# Designing a minibinder against ribosomal protein eS24

The target was small ribosomal subunit protein eS24 from Candidatus Bathyarchaeota archaeon.

Target sequence: MVEAKIVKEVENPLLKRREILFEVPHPRGHTPSVAEAREAVSALKNAPLEAVYVLSLRSMSGRQSSIGRAHVYLSPDYAKIEPEHVRIANLPPQEKKQRKEELKKRKMEMKAKAVGGKK

Starting binder sequence: PEIQIIILFNIQNNINNIAYKTVKKIKKKAKKAPPKERKKLIKTAKKTIKIDQKIDQKLDKIIIKAAAA

Predicted structure:
Amino acid sequence: MVEAKIVKEVENPLLKRREILFEVPHPRGHTPSVAEAREAVSALKNAPLEAVYVLSLRSMSGRQSSIGRAHVYLSPDYAKIEPEHVRIANLPPQEKKQRKEELKKRKMEMKAKAVGGKK
Amino acid sequence: PEIQIIILFNIQNNINNIAYKTVKKIKKKAKKAPPKERKKLIKTAKKTIKIDQKIDQKLDKIIIKAAAA
Repeated sequence: MVEAKIVKEVENPLLKRREILFEVPHPRGHTPSVAEAREAVSALKNAPLEAVYVLSLRSMSGRQSSIGRAHVYLSPDYAKIEPEHVRIANLPPQEKKQRKEELKKRKMEMKAKAVGGKK
Repeated sequence: PEIQIIILFNIQNNINNIAYKTVKKIKKKAKKAPPKERKKLIKTAKKTIKIDQKIDQKLDKIIIKAAAA
């Protein structure tokens, strides 16, 4: 199980979320997935998973830990402002792959209609 | 390193708070405004929120790069 700790946290009342800088130790040398980090932040903040999104996760040079940015919204409803690509990136791997393929297919359909169909 | 991250967080927080106060003031004026003026004020508030979200996102990227280095 991945554990996270808060490095810095700030409230954003305009977007109704907390903006978090967190660290995830991985002493055995592998960086956790975004989905694993999302679960760790959700547990740490005692927030519903649907209200938590990890924006980025980077391993730190020379250390056996990773640093990440997360948004913890006041409720899952407010989290809908998070861009769709971020929301997809936070899904479990199998579901993420499925959603990416669906989005890519829809994007190609709309692009084809705009270019070729000019109708 | 740690000092740079603290400064970047403070800048991000200050920008967000300024935008928050601005939007709050605009929305308060919009409640008392005639319909045509109210529509313009709501549009301005939405624009302010979008700009703040873009700046916040850019600062997120800068903060993570500084923290990871």

Every structure and every effect on binding described here was computed rather than measured.

## Helix 1 against the target's Val10 and Glu19

The first step put leucine in place of the binder's Gln12 and phenylalanine in place of Asn13. For this variant, the interface was predicted to bind better. Gln12 had hydrogen-bonded to target Glu19 and Arg69, whereas leucine simply rested against Glu19. Phenylalanine kept the contact with target Val10. Burying more nonpolar surface may have helped, though neither change could be credited alone. The variant became the template, the design on which further changes were made.

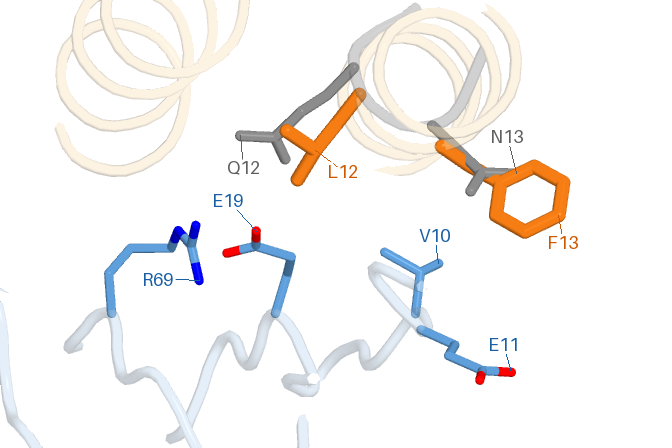
Leucine in place of Gln12 and phenylalanine in place of Asn13, with old side chains gray, new ones orange, and target Val10, Glu11, Glu19 and Arg69 blue. These views use one predicted model apiece and draw its polar contacts as dashes; some don't hold up in repeat predictions, and the text doesn't count them.

## Binder positions 64, 9 and 60 on the target's strands

Methionine in place of Gln53 was evaluated with tryptophan in place of Ile64. This binder was predicted to bind far more weakly than the template. Ile64 had fitted against target Arg58, Ile67, Gly68 and Arg69. Tryptophan hydrogen-bonded to target Ser56 but lost Gly68 and Arg69, while position 53 moved from target Leu15 to Pro83. Distant contacts shifted too, suggesting that the whole binder had been displaced. Neither change was kept.

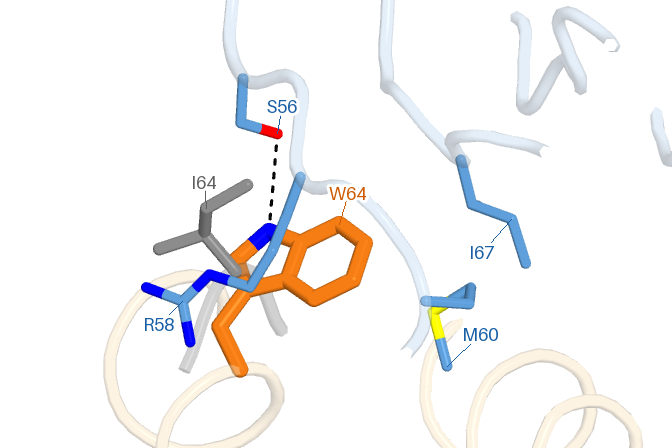
Tryptophan in place of Ile64 near target Ser56, Arg58, Met60 and Ile67, with the old binder laid onto the new pose.

Per the model, lysine in place of Ile64, on its own, moved binding sharply downward. Of the isoleucine's partners, lysine retained only target Arg58, bringing two positive charges together. Lost packing and repulsion probably both contributed, and the template kept Ile64.

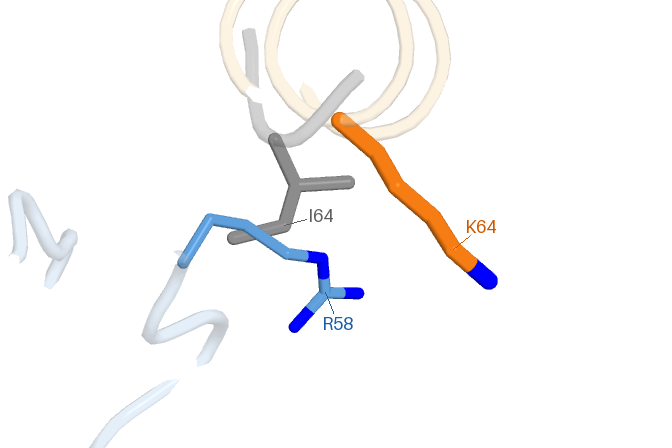
Lysine in place of Ile64 beside target Arg58, with the old binder laid onto the new pose.

Our calculations indicated that leucine in place of Phe9, with asparagine in place of Asp60, strongly disfavored complex formation. Phe9 had covered target Lys8, Val10, Glu19 and Leu21, and Asp60 had formed a salt bridge with target Arg69. The variant could not be placed reliably on the target, leaving open whether the missing ring or the missing charge mattered more. It was dropped.

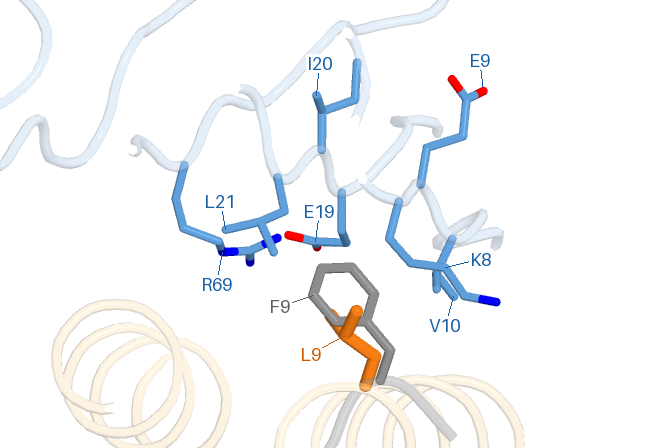
Leucine in place of Phe9, with target residues including Lys8, Val10, Glu19 and Leu21.

Modeling suggested that, with tyrosine in place of Phe9 and methionine in place of Asp60, the binder lost much of its affinity. Again no trustworthy arrangement emerged. Keeping an aromatic ring was not enough in this pair, but the added hydroxyl and the loss of the acid could not be told apart. The template stood.

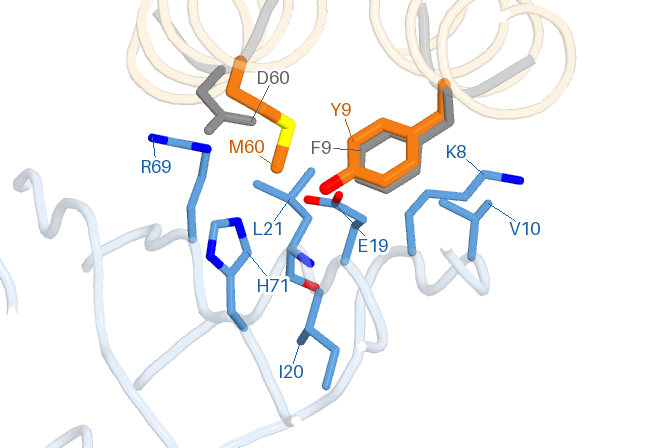
Tyrosine in place of Phe9 and methionine in place of Asp60, with target residues including Val10, Leu21, Arg69 and His71.

## Around the target's Leu14, Arg17 and Val10

For the variant with valine in place of Ile49 and threonine in place of Asp56, predicted binding was about the same as the template's. Valine still reached target Leu14. Threonine gave up a salt bridge with target Arg17, but also removed a negative charge from beside target Glu19, so loss and relief may have cancelled. Neither change was adopted.

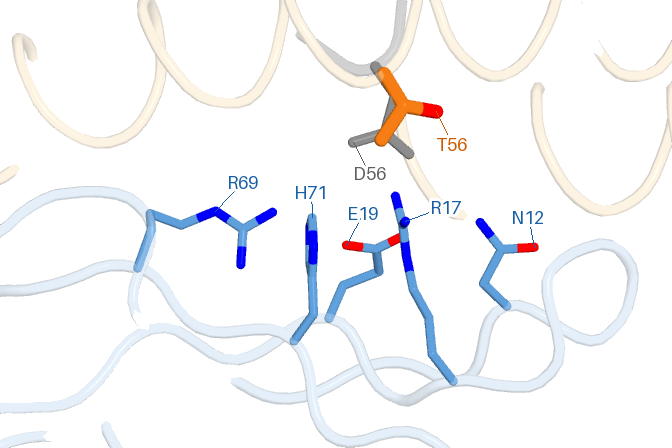
Threonine in place of Asp56, with target Asn12, Arg17, Glu19, Arg69 and His71.

Leucine in place of Phe13 was evaluated next, and this binder was predicted to bind more weakly than the template. The ring had leaned on target Val10, whereas leucine only grazed target Glu11. New polar contacts from binder Asn16 and Asp56 apparently did not make up for leaving Val10. Phe13 stayed.

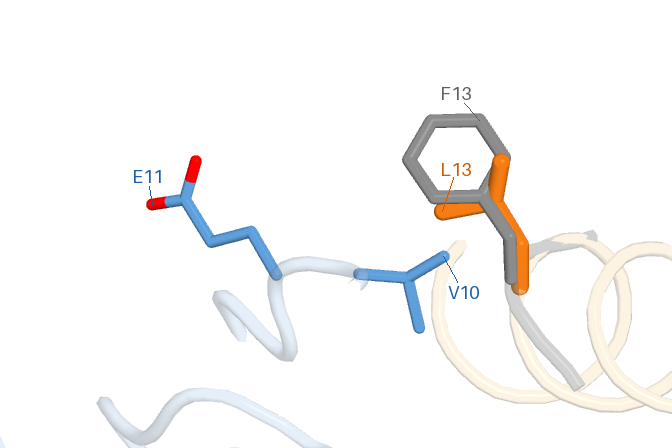
Leucine in place of Phe13 beside target Val10 and Glu11.

## Nonpolar contacts on both helices

Per the model, binding fell steeply with alanine in place of Ile64. The methyl group touched only target Arg58, and binder Ala67 came away from target Leu21 and Ile67. Alanine adds neither charge nor bulk, so the likeliest cause was lost packing. That reading also fitted lysine and tryptophan, which had likewise lost target Gly68 and Arg69. Ile64 was retained.

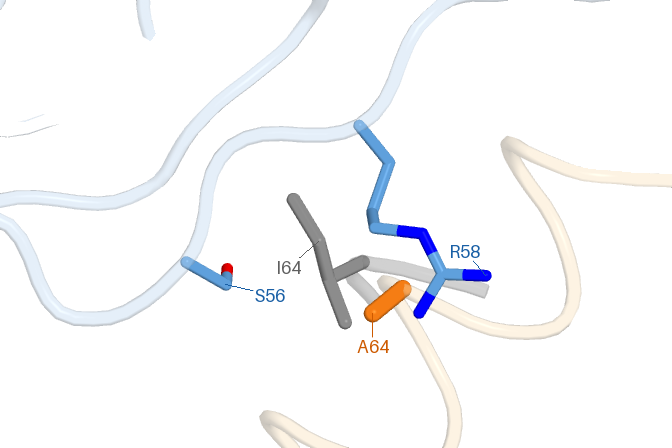
Alanine in place of Ile64 near target Ser56 and Arg58, with the old binder laid onto the new pose.

Our calculations indicated that glutamine in place of Leu12, with threonine in place of Ala19, made complex formation much less favorable. The restored glutamine hydrogen-bonded to target Arg69, and threonine settled against target Leu14, which alanine had only brushed. These contacts did not explain the drop. The result agreed with the first step in hinting at a preference for Leu12, though neither isolated it. The template was unchanged.

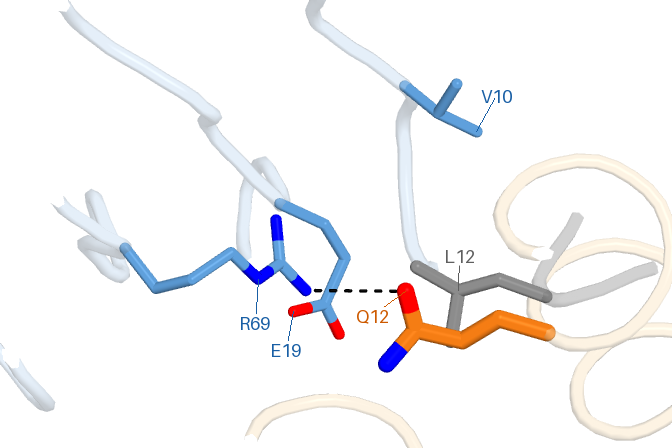
Glutamine in place of Leu12, with target Val10, Glu19 and Arg69.

Modeling suggested that methionine in place of Phe9, with arginine in place of Ile64, cost the binder a great deal of affinity. Its position on the target was too uncertain for contacts to be read. Arginine may have repeated lysine's trouble near target Arg58, so the step said little about methionine itself. Both changes were discarded.

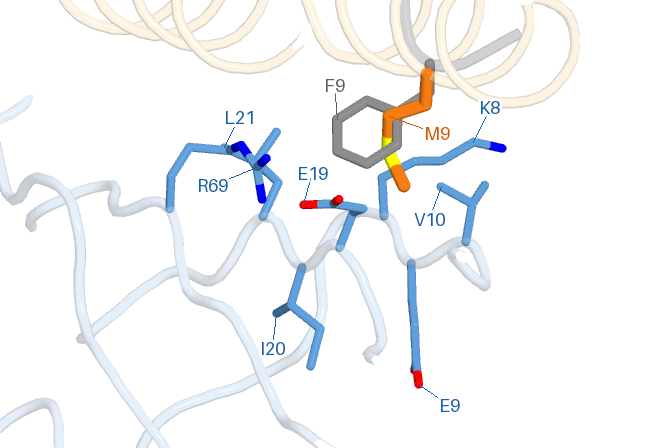
Methionine in place of Phe9 near target Lys8, Val10, Glu19 and Leu21, with the variant laid onto the earlier design's pose.

## The target's Glu11, Glu19 and Ser56

For the variant with asparagine in place of Phe13 and arginine in place of Lys47, the interface was predicted to bind better. Asparagine, the starting residue, stayed against target Val10 as leucine had not, while position 47 had no lasting target contact before or after. Binder Leu12 moved from target Glu19 to Val10, binder Phe9 reached target Glu9, and binder Asn16 gained a hydrogen bond to the backbone of target Glu11. Helix 1 may have seated more snugly, but the two changes were not separated. Both entered the template.

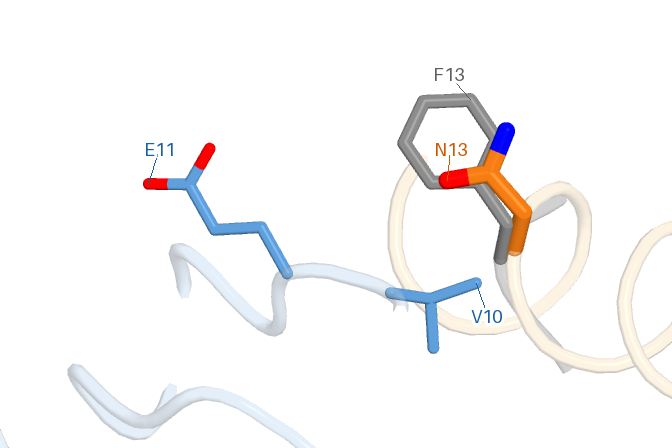
Asparagine in place of Phe13 beside target Val10 and Glu11.

Tryptophan in place of Asp60 was evaluated on this new template and was predicted to bind about as strongly. Aspartate had made a salt bridge with target Arg69 and a hydrogen bond to target Ser56. The indole instead spread over target Glu19, Ile20, Leu21 and Arg69 and hydrogen-bonded to Glu19, while binder Asn16 lost its hydrogen bonds to the target. Broader packing seemed to offset the lost polar contacts, and Asp60 stayed.

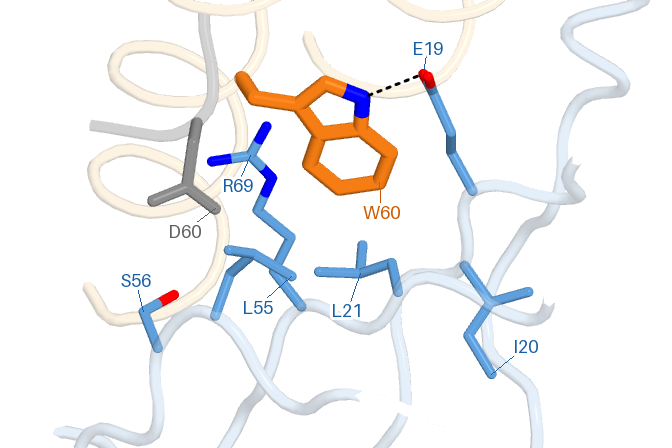
Tryptophan in place of Asp60, with target Glu19, Ile20, Leu21, Leu55, Ser56 and Arg69.

Per the model, glutamate in place of Ala67 sent binding far below the template's. Alanine had nestled against target Leu21 and Ile67. Glutamate left them and hydrogen-bonded to target Ser56 and, through backbone, Arg58, while contacts farther along the binder fell away. A long, charged side chain probably did not suit this close nonpolar spot. The change was rejected.

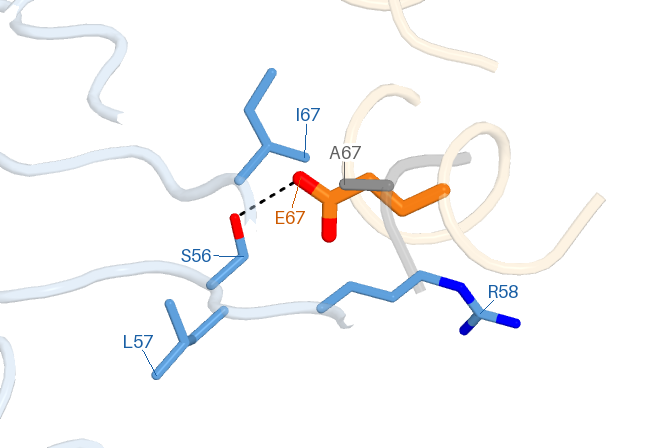
Glutamate in place of Ala67 near target Ser56, Leu57, Arg58 and Ile67, with the old binder laid onto the new pose.

Our calculations indicated that aspartate in place of Asn16, together with tryptophan in place of Asp60, heavily disfavored the complex. No dependable structure was obtained. Because the tryptophan alone had been neutral, suspicion fell on Asp16, at least in this combination. Asn16 had hydrogen-bonded to target Asn12, Glu19 and the Glu11 backbone. Aspartate lacks the amide's donor group and would face Glu19 with a like charge. The pair was not kept.

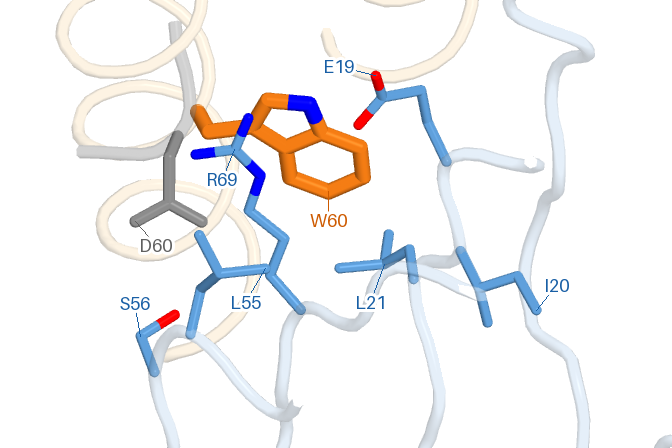
Tryptophan in place of Asp60, with target residues including Glu19, Leu21, Ser56 and Arg69.

Modeling suggested a large loss of affinity with glutamate in place of both Asn16 and Ile63. This variant also had no reliable placement. It plausibly put another acid near target Glu19, but it also removed the isoleucine lying against target Leu21 and Arg69, so either change could have been responsible. The template held.

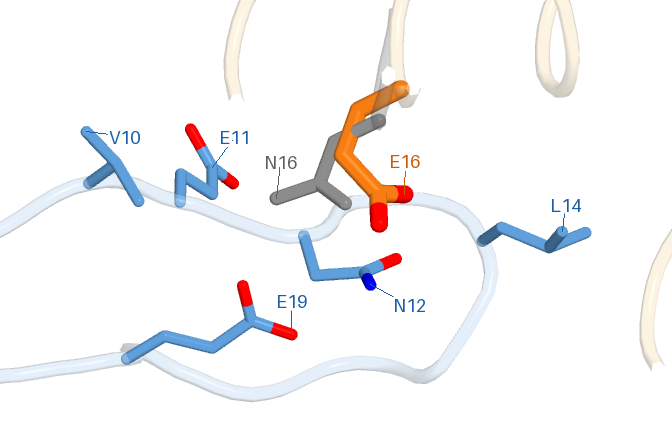
Glutamate in place of Asn16 near target Glu11, Asn12 and Glu19, with the variant laid onto the earlier design's pose.

## Along the target from Lys8 to Leu14

For the variant with aspartate in place of Ile6, the interface was predicted to bind better. Isoleucine had scarcely reached target Lys8, whereas aspartate formed a salt bridge with it. No other contacts changed, so the gain most likely came from giving that lysine an oppositely charged partner. Asp6 joined the template.

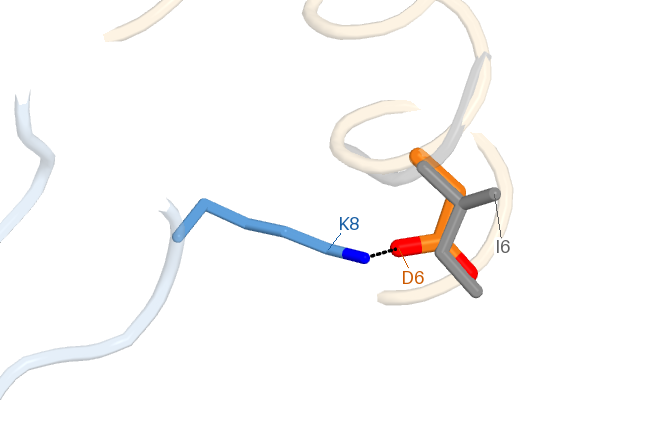
Aspartate in place of Ile6 beside target Lys8.

Methionine in place of Asn16 was evaluated with leucine in place of Ile63, and this binder was expected to bind far more weakly than the template. Leucine preserved the contacts with target Leu21 and Arg69. Methionine lay against target Val10, Asn12 and Glu19 without asparagine's hydrogen bonds, and binder Asp52 and Asp60 lost hydrogen bonds too. That made position 16 the likelier cause, without clearing Leu63. Neither change was carried forward.

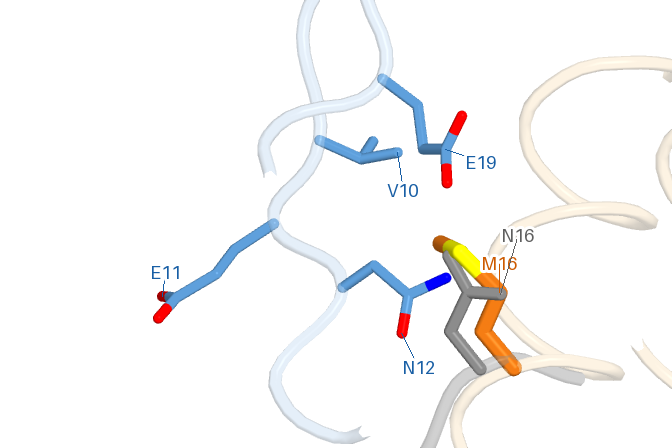
Methionine in place of Asn16, with target Val10, Glu11, Asn12 and Glu19.

Our calculations indicated that valine in place of both Ile5 and Ile49 was roughly neutral toward complex formation. Position 5 only skimmed target Lys8 and Leu21 either way, and Val49 still met target Leu14. The slightly larger isoleucines apparently added little, and the template was left as it was.

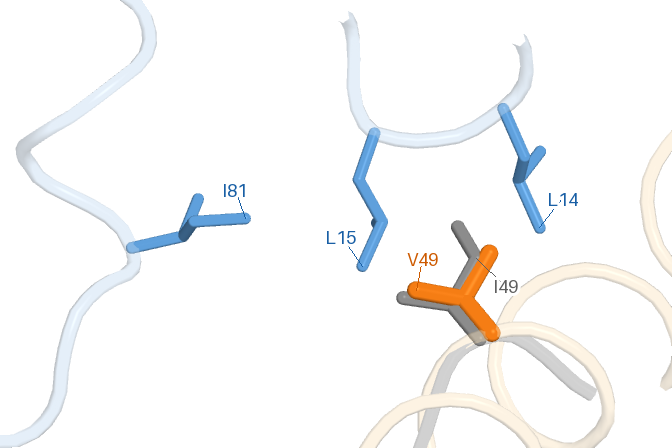
Valine in place of Ile49, with target Leu14, Leu15 and Ile81.

## The whole interface

The best design was the template that emerged with Asp6: PEIQIDILFNILNNINNIAYKTVKKIKKKAKKAPPKERKKLIKTAKRTIKIDQKIDQKLDKIIIKAAAA

It carried aspartate in place of Ile6, leucine in place of Gln12 and arginine in place of Lys47, with position 13 back at asparagine. Its interface was modeled with confidence, and it was predicted to bind far better than the starting binder.

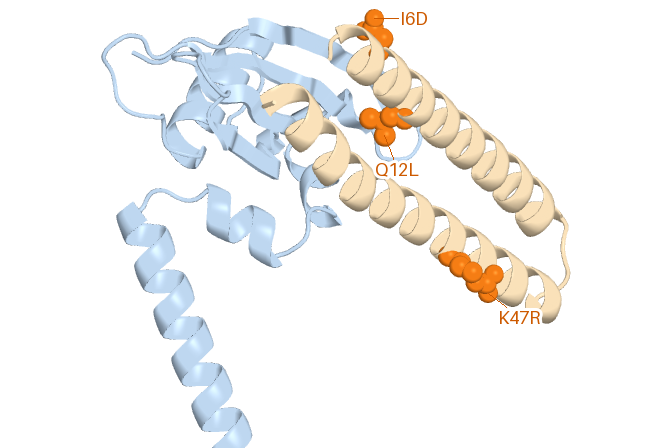
The whole final complex, with the target pale blue, the binder pale orange, and side chains that differ from the start as orange spheres.

On helix 1, the predictions favored an acid at position 6 for target Lys8, Phe9 over target Val10 and Leu21, and Leu12 and Asn13 against Val10. At position 16 they favored a neutral amide able to hydrogen-bond to target Glu11, Asn12 and Glu19. The evidence for positions 9, 12 and 16 came from paired changes. Binder Tyr20 and Val23, which were never varied, covered target Leu14 along with position 49, where isoleucine or valine appeared to serve.

On helix 2, the clearest preferences were nonpolar: isoleucine at 64 against target Arg58, Ile67 and Gly68, and a small alanine at 67 against target Leu21 and Ile67. Binder Asp56 and Asp60 paired with the target's arginines but seemed more negotiable, since threonine at 56 and tryptophan at 60 each appeared in a neutral variant.

The predictions argued against shrinking or charging position 64, glutamate at 67 and leucine at 13, and, less certainly, against tryptophan at 64 or replacing Phe9 or Asn16. Overall, they favored adding a complementary charge at the rim while leaving the fitted nonpolar contacts intact.